Biochemist: The target is the chloroplast ATP synthase epsilon chain from Pavlovaceae: MILSVIIIAPDRTFWQTEAEEAILPTTTGQIGILTGHAPLLASLDIGVLRVKSNGKWFPLVVIEGFAEVSDNKLTVVVNAAEQGSSINFDEAKSDLEKIPQISDESKSPKEKLSAIKLVKKIRARALAAELSLAIK

The starting design is a 69-residue minibinder: RSRPEELRELLAEHNAIVEEYLEENDDVVEASLFLADSPELKAAVGDNTTEVPLPFNGRDYRIVFTHAQ

The two are predicted to dock like this:
């Protein structure tokens, strides 16, 4: 019944908890992790990682990384993470209005990739903030 | 050496390879890590992908770059 979750950023442990479930934003789709899950290594996309602990969902924004499952331990290592509860929903929702301009004004190929990632981050932050408000 | 620290090192090596590849390849839209013999790798590889090896701590990983059409 208990999944041990640790989430790691480059220079710190971001969060460590015991959980009933986690939902991973993998590059190939969302994957739900419960106790007894088979060993897994998955690449994480920029998106919302959700952890259910003590019956409550906690959304986090994650910026690319990996998740490994083994022996009911979920280890998440990411380039950056942000708690959904720390995100101002009105600001995140307002940032969604910037997406069309970001997409239209990216001209070089490298700017196009950066725009794709920024759009994913803006959408993830808005969703995580919304989910954090709904849980309350 | 704990498994979380090994995974942090793996991420750092992955990021270094990705950064170097992106400097030389301007049509990349996605990069993902797989174990070399995994079904997930076989599903991810296609006509618009490139594989780059990442051997790490006795395991054979692949980074798959997806290129824009």

Where do they meet?

Structural biologist: The binder's first helix lies across target strands bearing Phe66, Glu68 and Val77, while its first strand runs beside target Thr27 and Ser43. All structures and binding effects here are computed, not measured.

Biochemist: What happens with binder Leu7 to Tyr, Arg8 to Trp and Glu30 to Leu?

Structural biologist: Leu7 touches target Glu68, Thr75 and Val77, Arg8 meets Pro10 and hydrogen-bonds to Ala9's backbone, and Glu30 grazes Thr27. Computed binding goes down. Tyr7 gains a hydrogen bond to target Glu68, but Trp8 loses the backbone bond. The bulky rings may unsettle neighboring helix contacts.

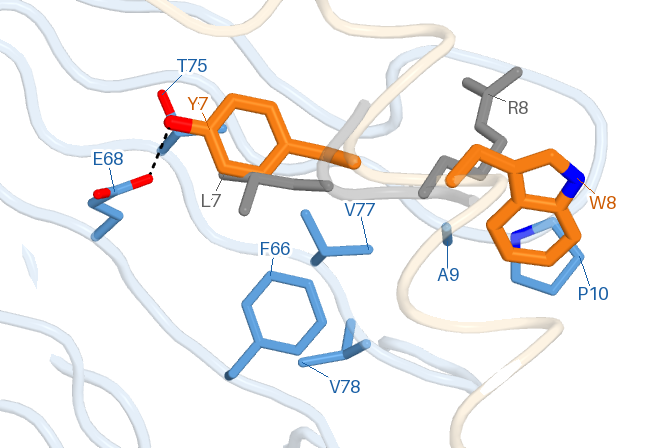
Leu7 to Tyr and Arg8 to Trp near target Pro10 and Glu68, with old side chains gray, new ones orange and target residues blue. Here and below, any dashes link polar atoms that lie close in one sampled model; the text goes by what most predictions agree on, which may be fewer bonds.

Biochemist: And Arg8 to Lys, Leu11 to Ile and Asp26 to Glu?

Structural biologist: Arg8 bonds to target Ala9, Leu11 nestles among Gly65, Phe66 and Val77 through Asn79, and Asp26 touches Pro109. Predicted affinity is lower. Lys8 loses that bond, and Ile11 misses target Gly65 and Asn79, perhaps because its branching fits poorly.

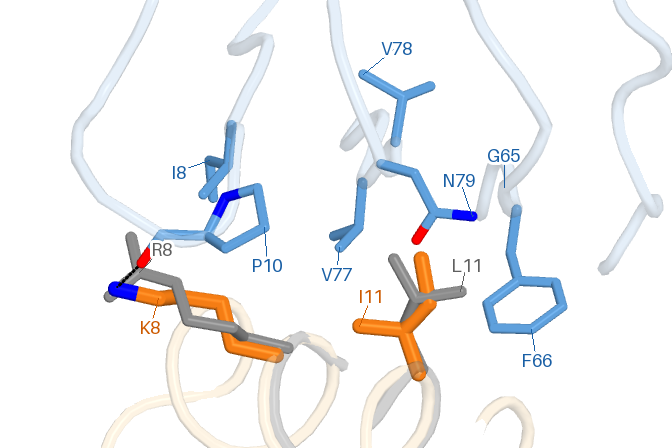
Leu11 to Ile and Arg8 to Lys beside target Ile8, Phe66 and Val77.

Biochemist: What about Glu30 to Gln, Leu35 to Arg and Asp37 to Gly?

Structural biologist: Glu30 and Leu35 skim target Thr27 and Leu41 respectively; Asp37 has no regular partner. The modelled interface improves, making this variant the parent for subsequent substitutions. Gln30 settles against target Thr27. Shedding negative charge may help, though no substitution is isolated.

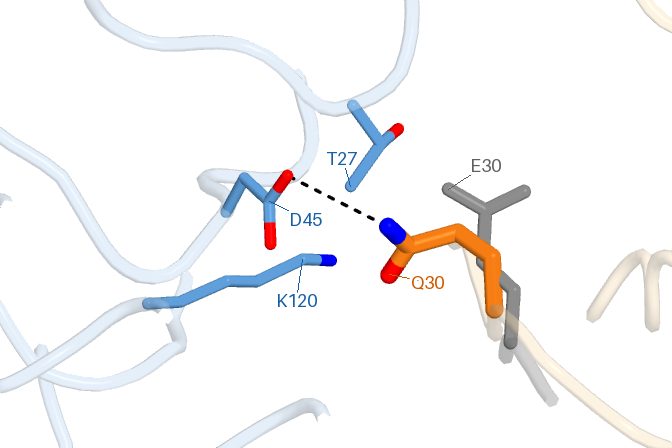
Glu30 to Gln with target Thr27, Asp45 and Lys120.

Biochemist: Suppose Leu7, Gln30 and Ala31 each change to Asn?

Structural biologist: Leu7 spans target Glu68, Thr75 and Val77; the others lie by Thr27. This is predicted to be harmful. Asn7 keeps only target Val77, suggesting that a polar amide covers this patch poorly.

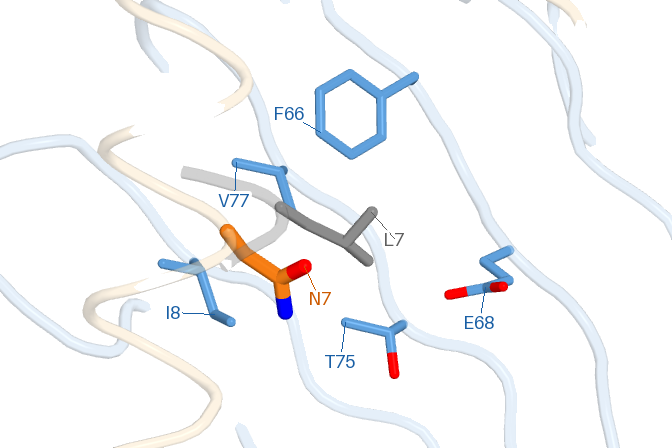
Leu7 to Asn near target Glu68, Thr75 and Val77.

Biochemist: How about Arg8 to Lys, Ala31 to Tyr and Leu33 to Val?

Structural biologist: Arg8 bonds to target Ala9, Ala31 grazes Thr27, and Leu33 touches Phe66 while its backbone bonds to Ser43. Computed binding holds roughly steady, so the parent stays. Both hydrogen bonds disappear, possibly offset by new ones from Tyr31 to target Glu64 and Lys117.

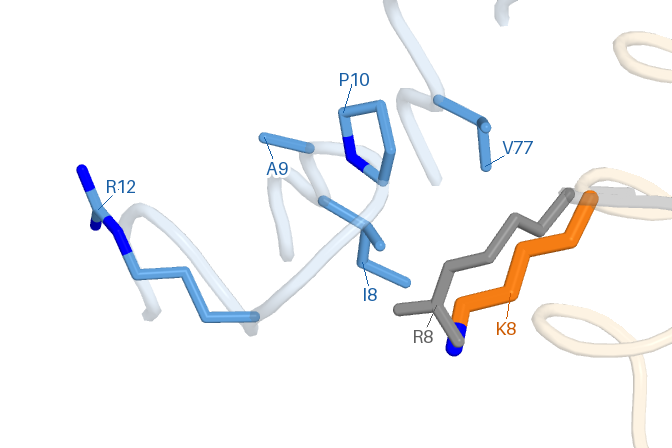
Arg8 to Lys beside target Ile8, Ala9 and Val77.

Biochemist: And Arg8 to Asn, Asp26 to Tyr and Val28 to Ile?

Structural biologist: The originals meet target Ala9, Pro109 and, faintly, Leu113, respectively. The set is predicted to be harmless, but isn't kept. Asn8 loses the backbone bond, while Tyr26 adds packing against target Lys110, which may compensate.

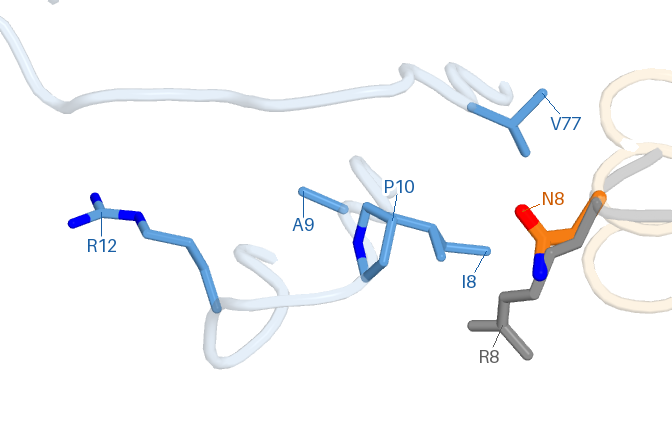
Arg8 to Asn near target Ala9 and Val77.

Biochemist: What of Arg8 to Lys, Asp26 to Gly and Val29 to Tyr?

Structural biologist: Arg8 and Asp26 have those same partners; Val29 brushes target Leu113 and Ile116. Predicted affinity is about the same, and the parent stands. Gly26 and Tyr29 make scant contact, while Lys8 bonds to target Pro10's backbone, plausibly replacing arginine's bond.

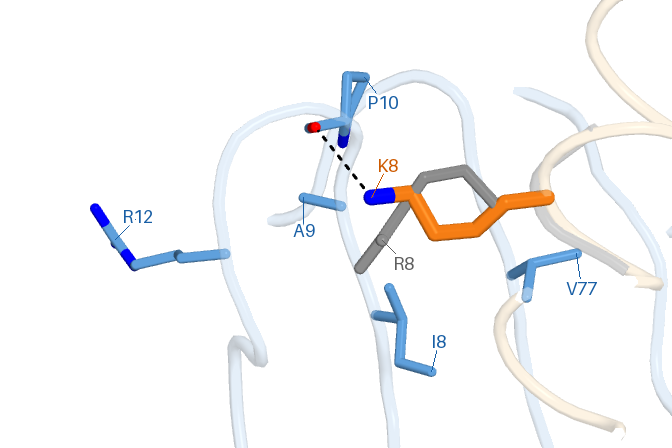
Arg8 to Lys with target Ile8, Ala9 and Pro10.

Biochemist: And Arg3 to Phe, Leu22 to Ile and Val29 to Pro?

Structural biologist: Arg3 forms a salt bridge with target Glu68, and Leu22 rests on Leu113, which Val29 brushes. Computed binding goes down sharply, with no reliable placement of the binder. Losing the charge pair or putting proline in a strand could be responsible.

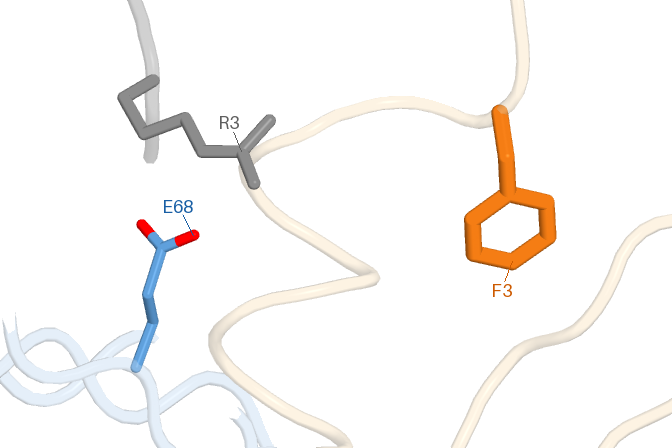
Arg3 to Phe near target Glu68, with the variant superimposed on the parent's pose.

Biochemist: What about His14 to Leu, Glu23 to Asp and Ser32 to Asp?

Structural biologist: His14 touches target Phe66, Glu23 hardly reaches Lys110, and Ser32 hydrogen-bonds to Thr27. Predicted affinity is higher, and this becomes the parent. Leu14 offers target Phe66 a nonpolar surface, Asp23 forms a salt bridge with Lys110, and Asp32 keeps the hydrogen bond while pressing against Thr27 and Ser43. Any could contribute.

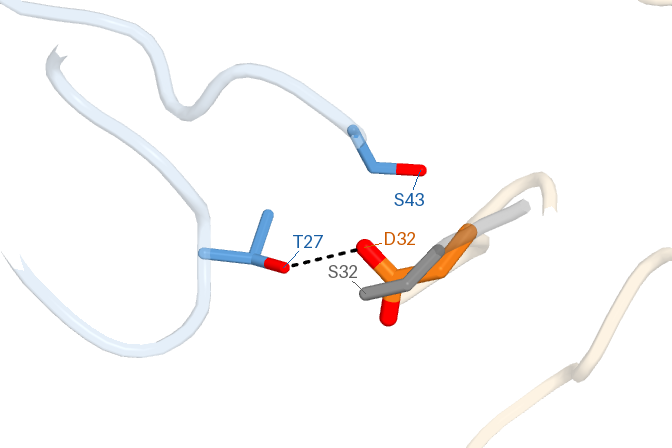
Ser32 to Asp beside target Thr27 and Ser43.

Biochemist: And Ala12 to Leu, Glu13 to Arg and Lys42 to Arg?

Structural biologist: None of the originals consistently touches the target. The combination is predicted to be helpful and is carried forward. Binder Leu12 and Leu11 now both contact target Pro10, probably extending the hydrophobic patch. The arginines find no lasting partner, though charge could matter.

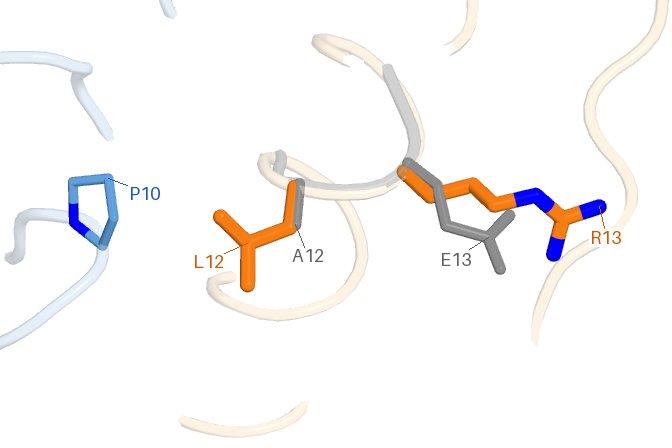
Ala12 to Leu and Glu13 to Arg with target Pro10.

Biochemist: How do Leu11 to Phe, Asp32 to Glu and Arg35 to Pro fare?

Structural biologist: Leu11 sits among target Pro10, Phe66 and Val77 through Asn79, Asp32 bonds to Thr27, and Arg35 now leans on Leu41. Computed binding hardly moves, leaving the parent in place. The replacements preserve those contacts, which may explain the tolerance.

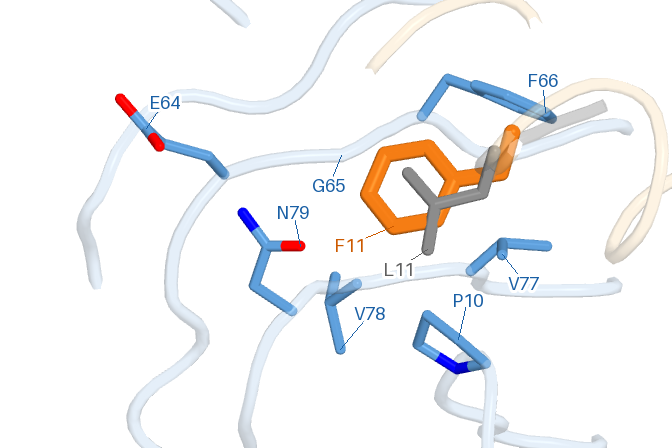
Leu11 to Phe among target Pro10, Gly65, Phe66 and Val77.

Biochemist: And Arg8 to Gln, Gln30 to Lys and Asp32 to Asn?

Structural biologist: Arg8 contacts target Ile8 through Pro10, Gln30 now just skims Thr27, and Asp32 meets Thr27 and Ser43. Predicted affinity is much lower. Binder Leu11 loses target Pro10, but most contacts persist and don't explain so large a drop. Altered charge might.

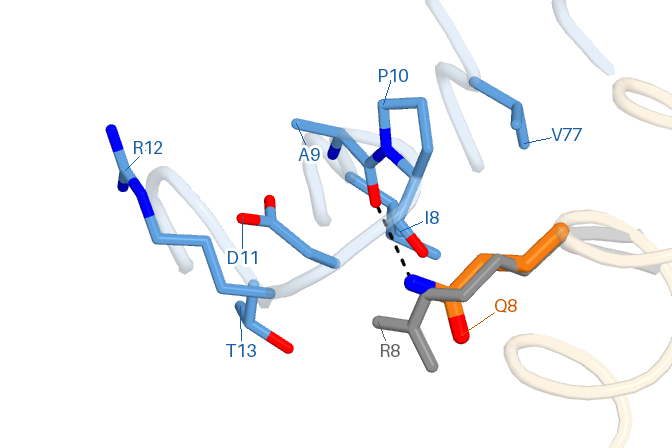
Arg8 to Gln beside target Ile8, Ala9 and Pro10.

Biochemist: What about Arg8 to His, Leu10 to Ser and Asp26 to Ile?

Structural biologist: Arg8 bonds to target Ala9, Leu10 covers Phe66, and Asp26 touches Pro109. This is predicted to be very harmful. No dependable binding arrangement emerges; serine's inability to cover the aromatic ring is one possible cause.

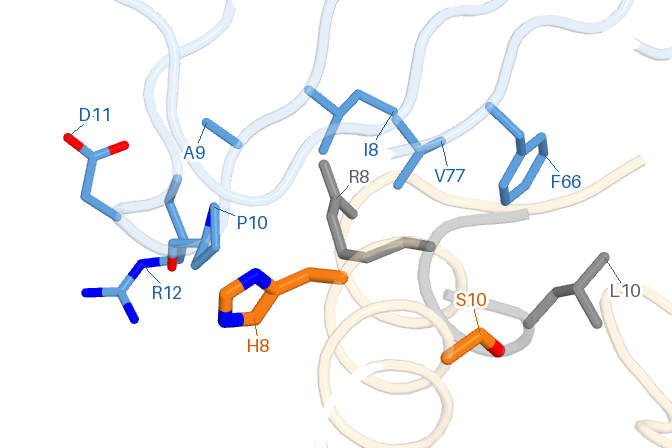
Arg8 to His and Leu10 to Ser with target Ala9 and Phe66.

Biochemist: And Leu7 to Arg, Arg8 to Thr and Asp32 to Gln?

Structural biologist: Leu7 contacts target Phe66, Glu68, Thr75 and Val77, while Arg8 and Asp32 bond to Ala9 and Thr27. The modelled interface deteriorates severely, and the binder shifts. Arg7 takes over binder Arg3's salt bridge to target Glu68, apparently poor compensation for losing nonpolar packing and both hydrogen bonds.

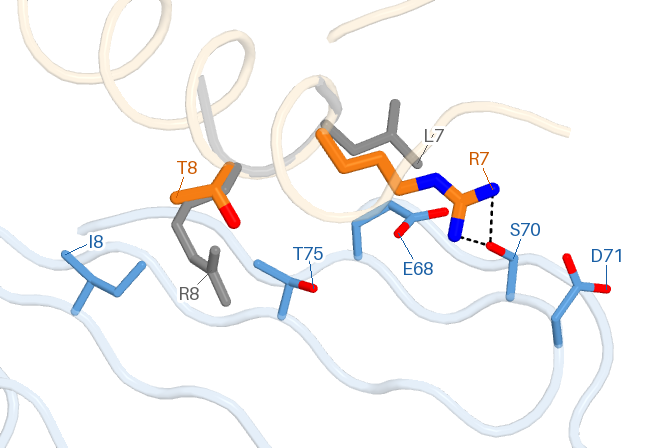
Leu7 to Arg and Arg8 to Thr near target Ile8, Glu68 and Ser70, with the parent superimposed on the variant's pose.

Biochemist: What happens with Leu10 to Val, Leu14 to Phe and Asp23 to Tyr?

Structural biologist: Both leucines touch target Phe66, and Asp23 pairs with Lys110. Computed binding goes down. Val10 scarcely reaches the ring and neither new aromatic holds a contact, so lost packing and charge pairing probably matter.

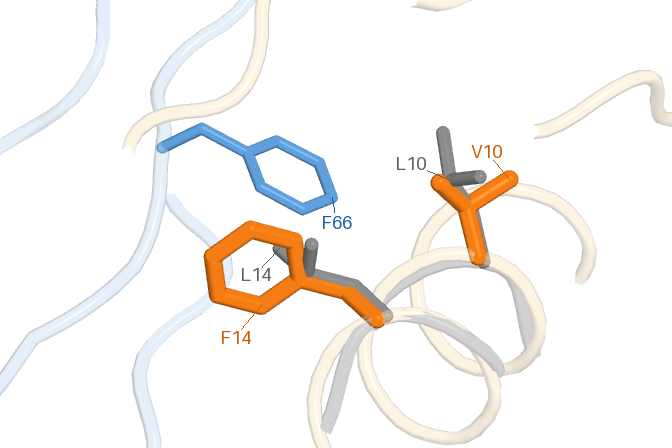
Leu10 to Val and Leu14 to Phe around target Phe66.

Biochemist: And Gln30 to His, Glu40 to Pro and Tyr61 to Trp?

Structural biologist: Gln30 skims target Thr27, while Glu40 and Tyr61 rest on target Leu40 and Leu41. Predicted affinity is far lower. Trp61 keeps its partner, but His30 and Pro40 lose theirs. Proline may distort the binder's second helix.

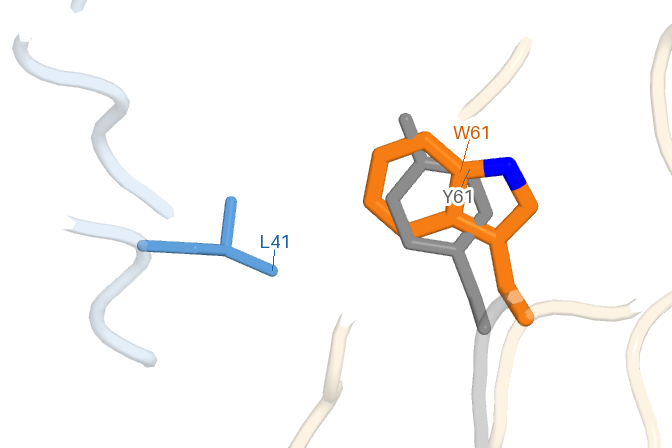
Tyr61 to Trp beside target Leu41.

Biochemist: Which design comes out best?

Structural biologist: The one carrying Leu12, Arg13, Leu14, Asp23, Gln30, Asp32, Arg35, Gly37 and Arg42, with predicted binding far above the start: RSRPEELRELLLRLNAIVEEYLDENDDVVQADLFRAGSPELRAAVGDNTTEVPLPFNGRDYRIVFTHAQ

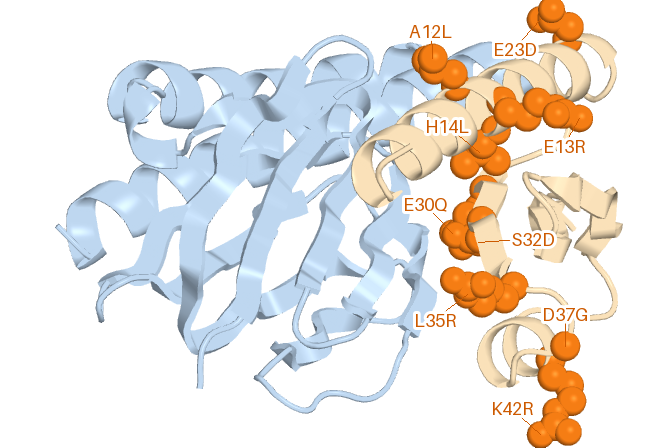
The final complex, target pale blue and binder pale orange, with side chains that differ from the start as orange spheres.

Biochemist: So what does this target want?

Structural biologist: The predictions favor a nonpolar helix face, with binder leucines at 7, 10, 11, 12 and 14 covering target Pro10, Phe66 and Val77; position 11 also appears to accept phenylalanine. Around it, they favor binder Arg3 and Asp23 pairing with target Glu68 and Lys110, and an acidic residue at 32 beside target Thr27. Binder Arg8's bond to the target backbone seems replaceable when other contacts compensate.

Combinations that put polar or bulky residues at binder position 7, shrink Leu10, or introduce proline at 29 or 40 are disfavored. Because the substitutions come in groups, each single-position preference remains an inference.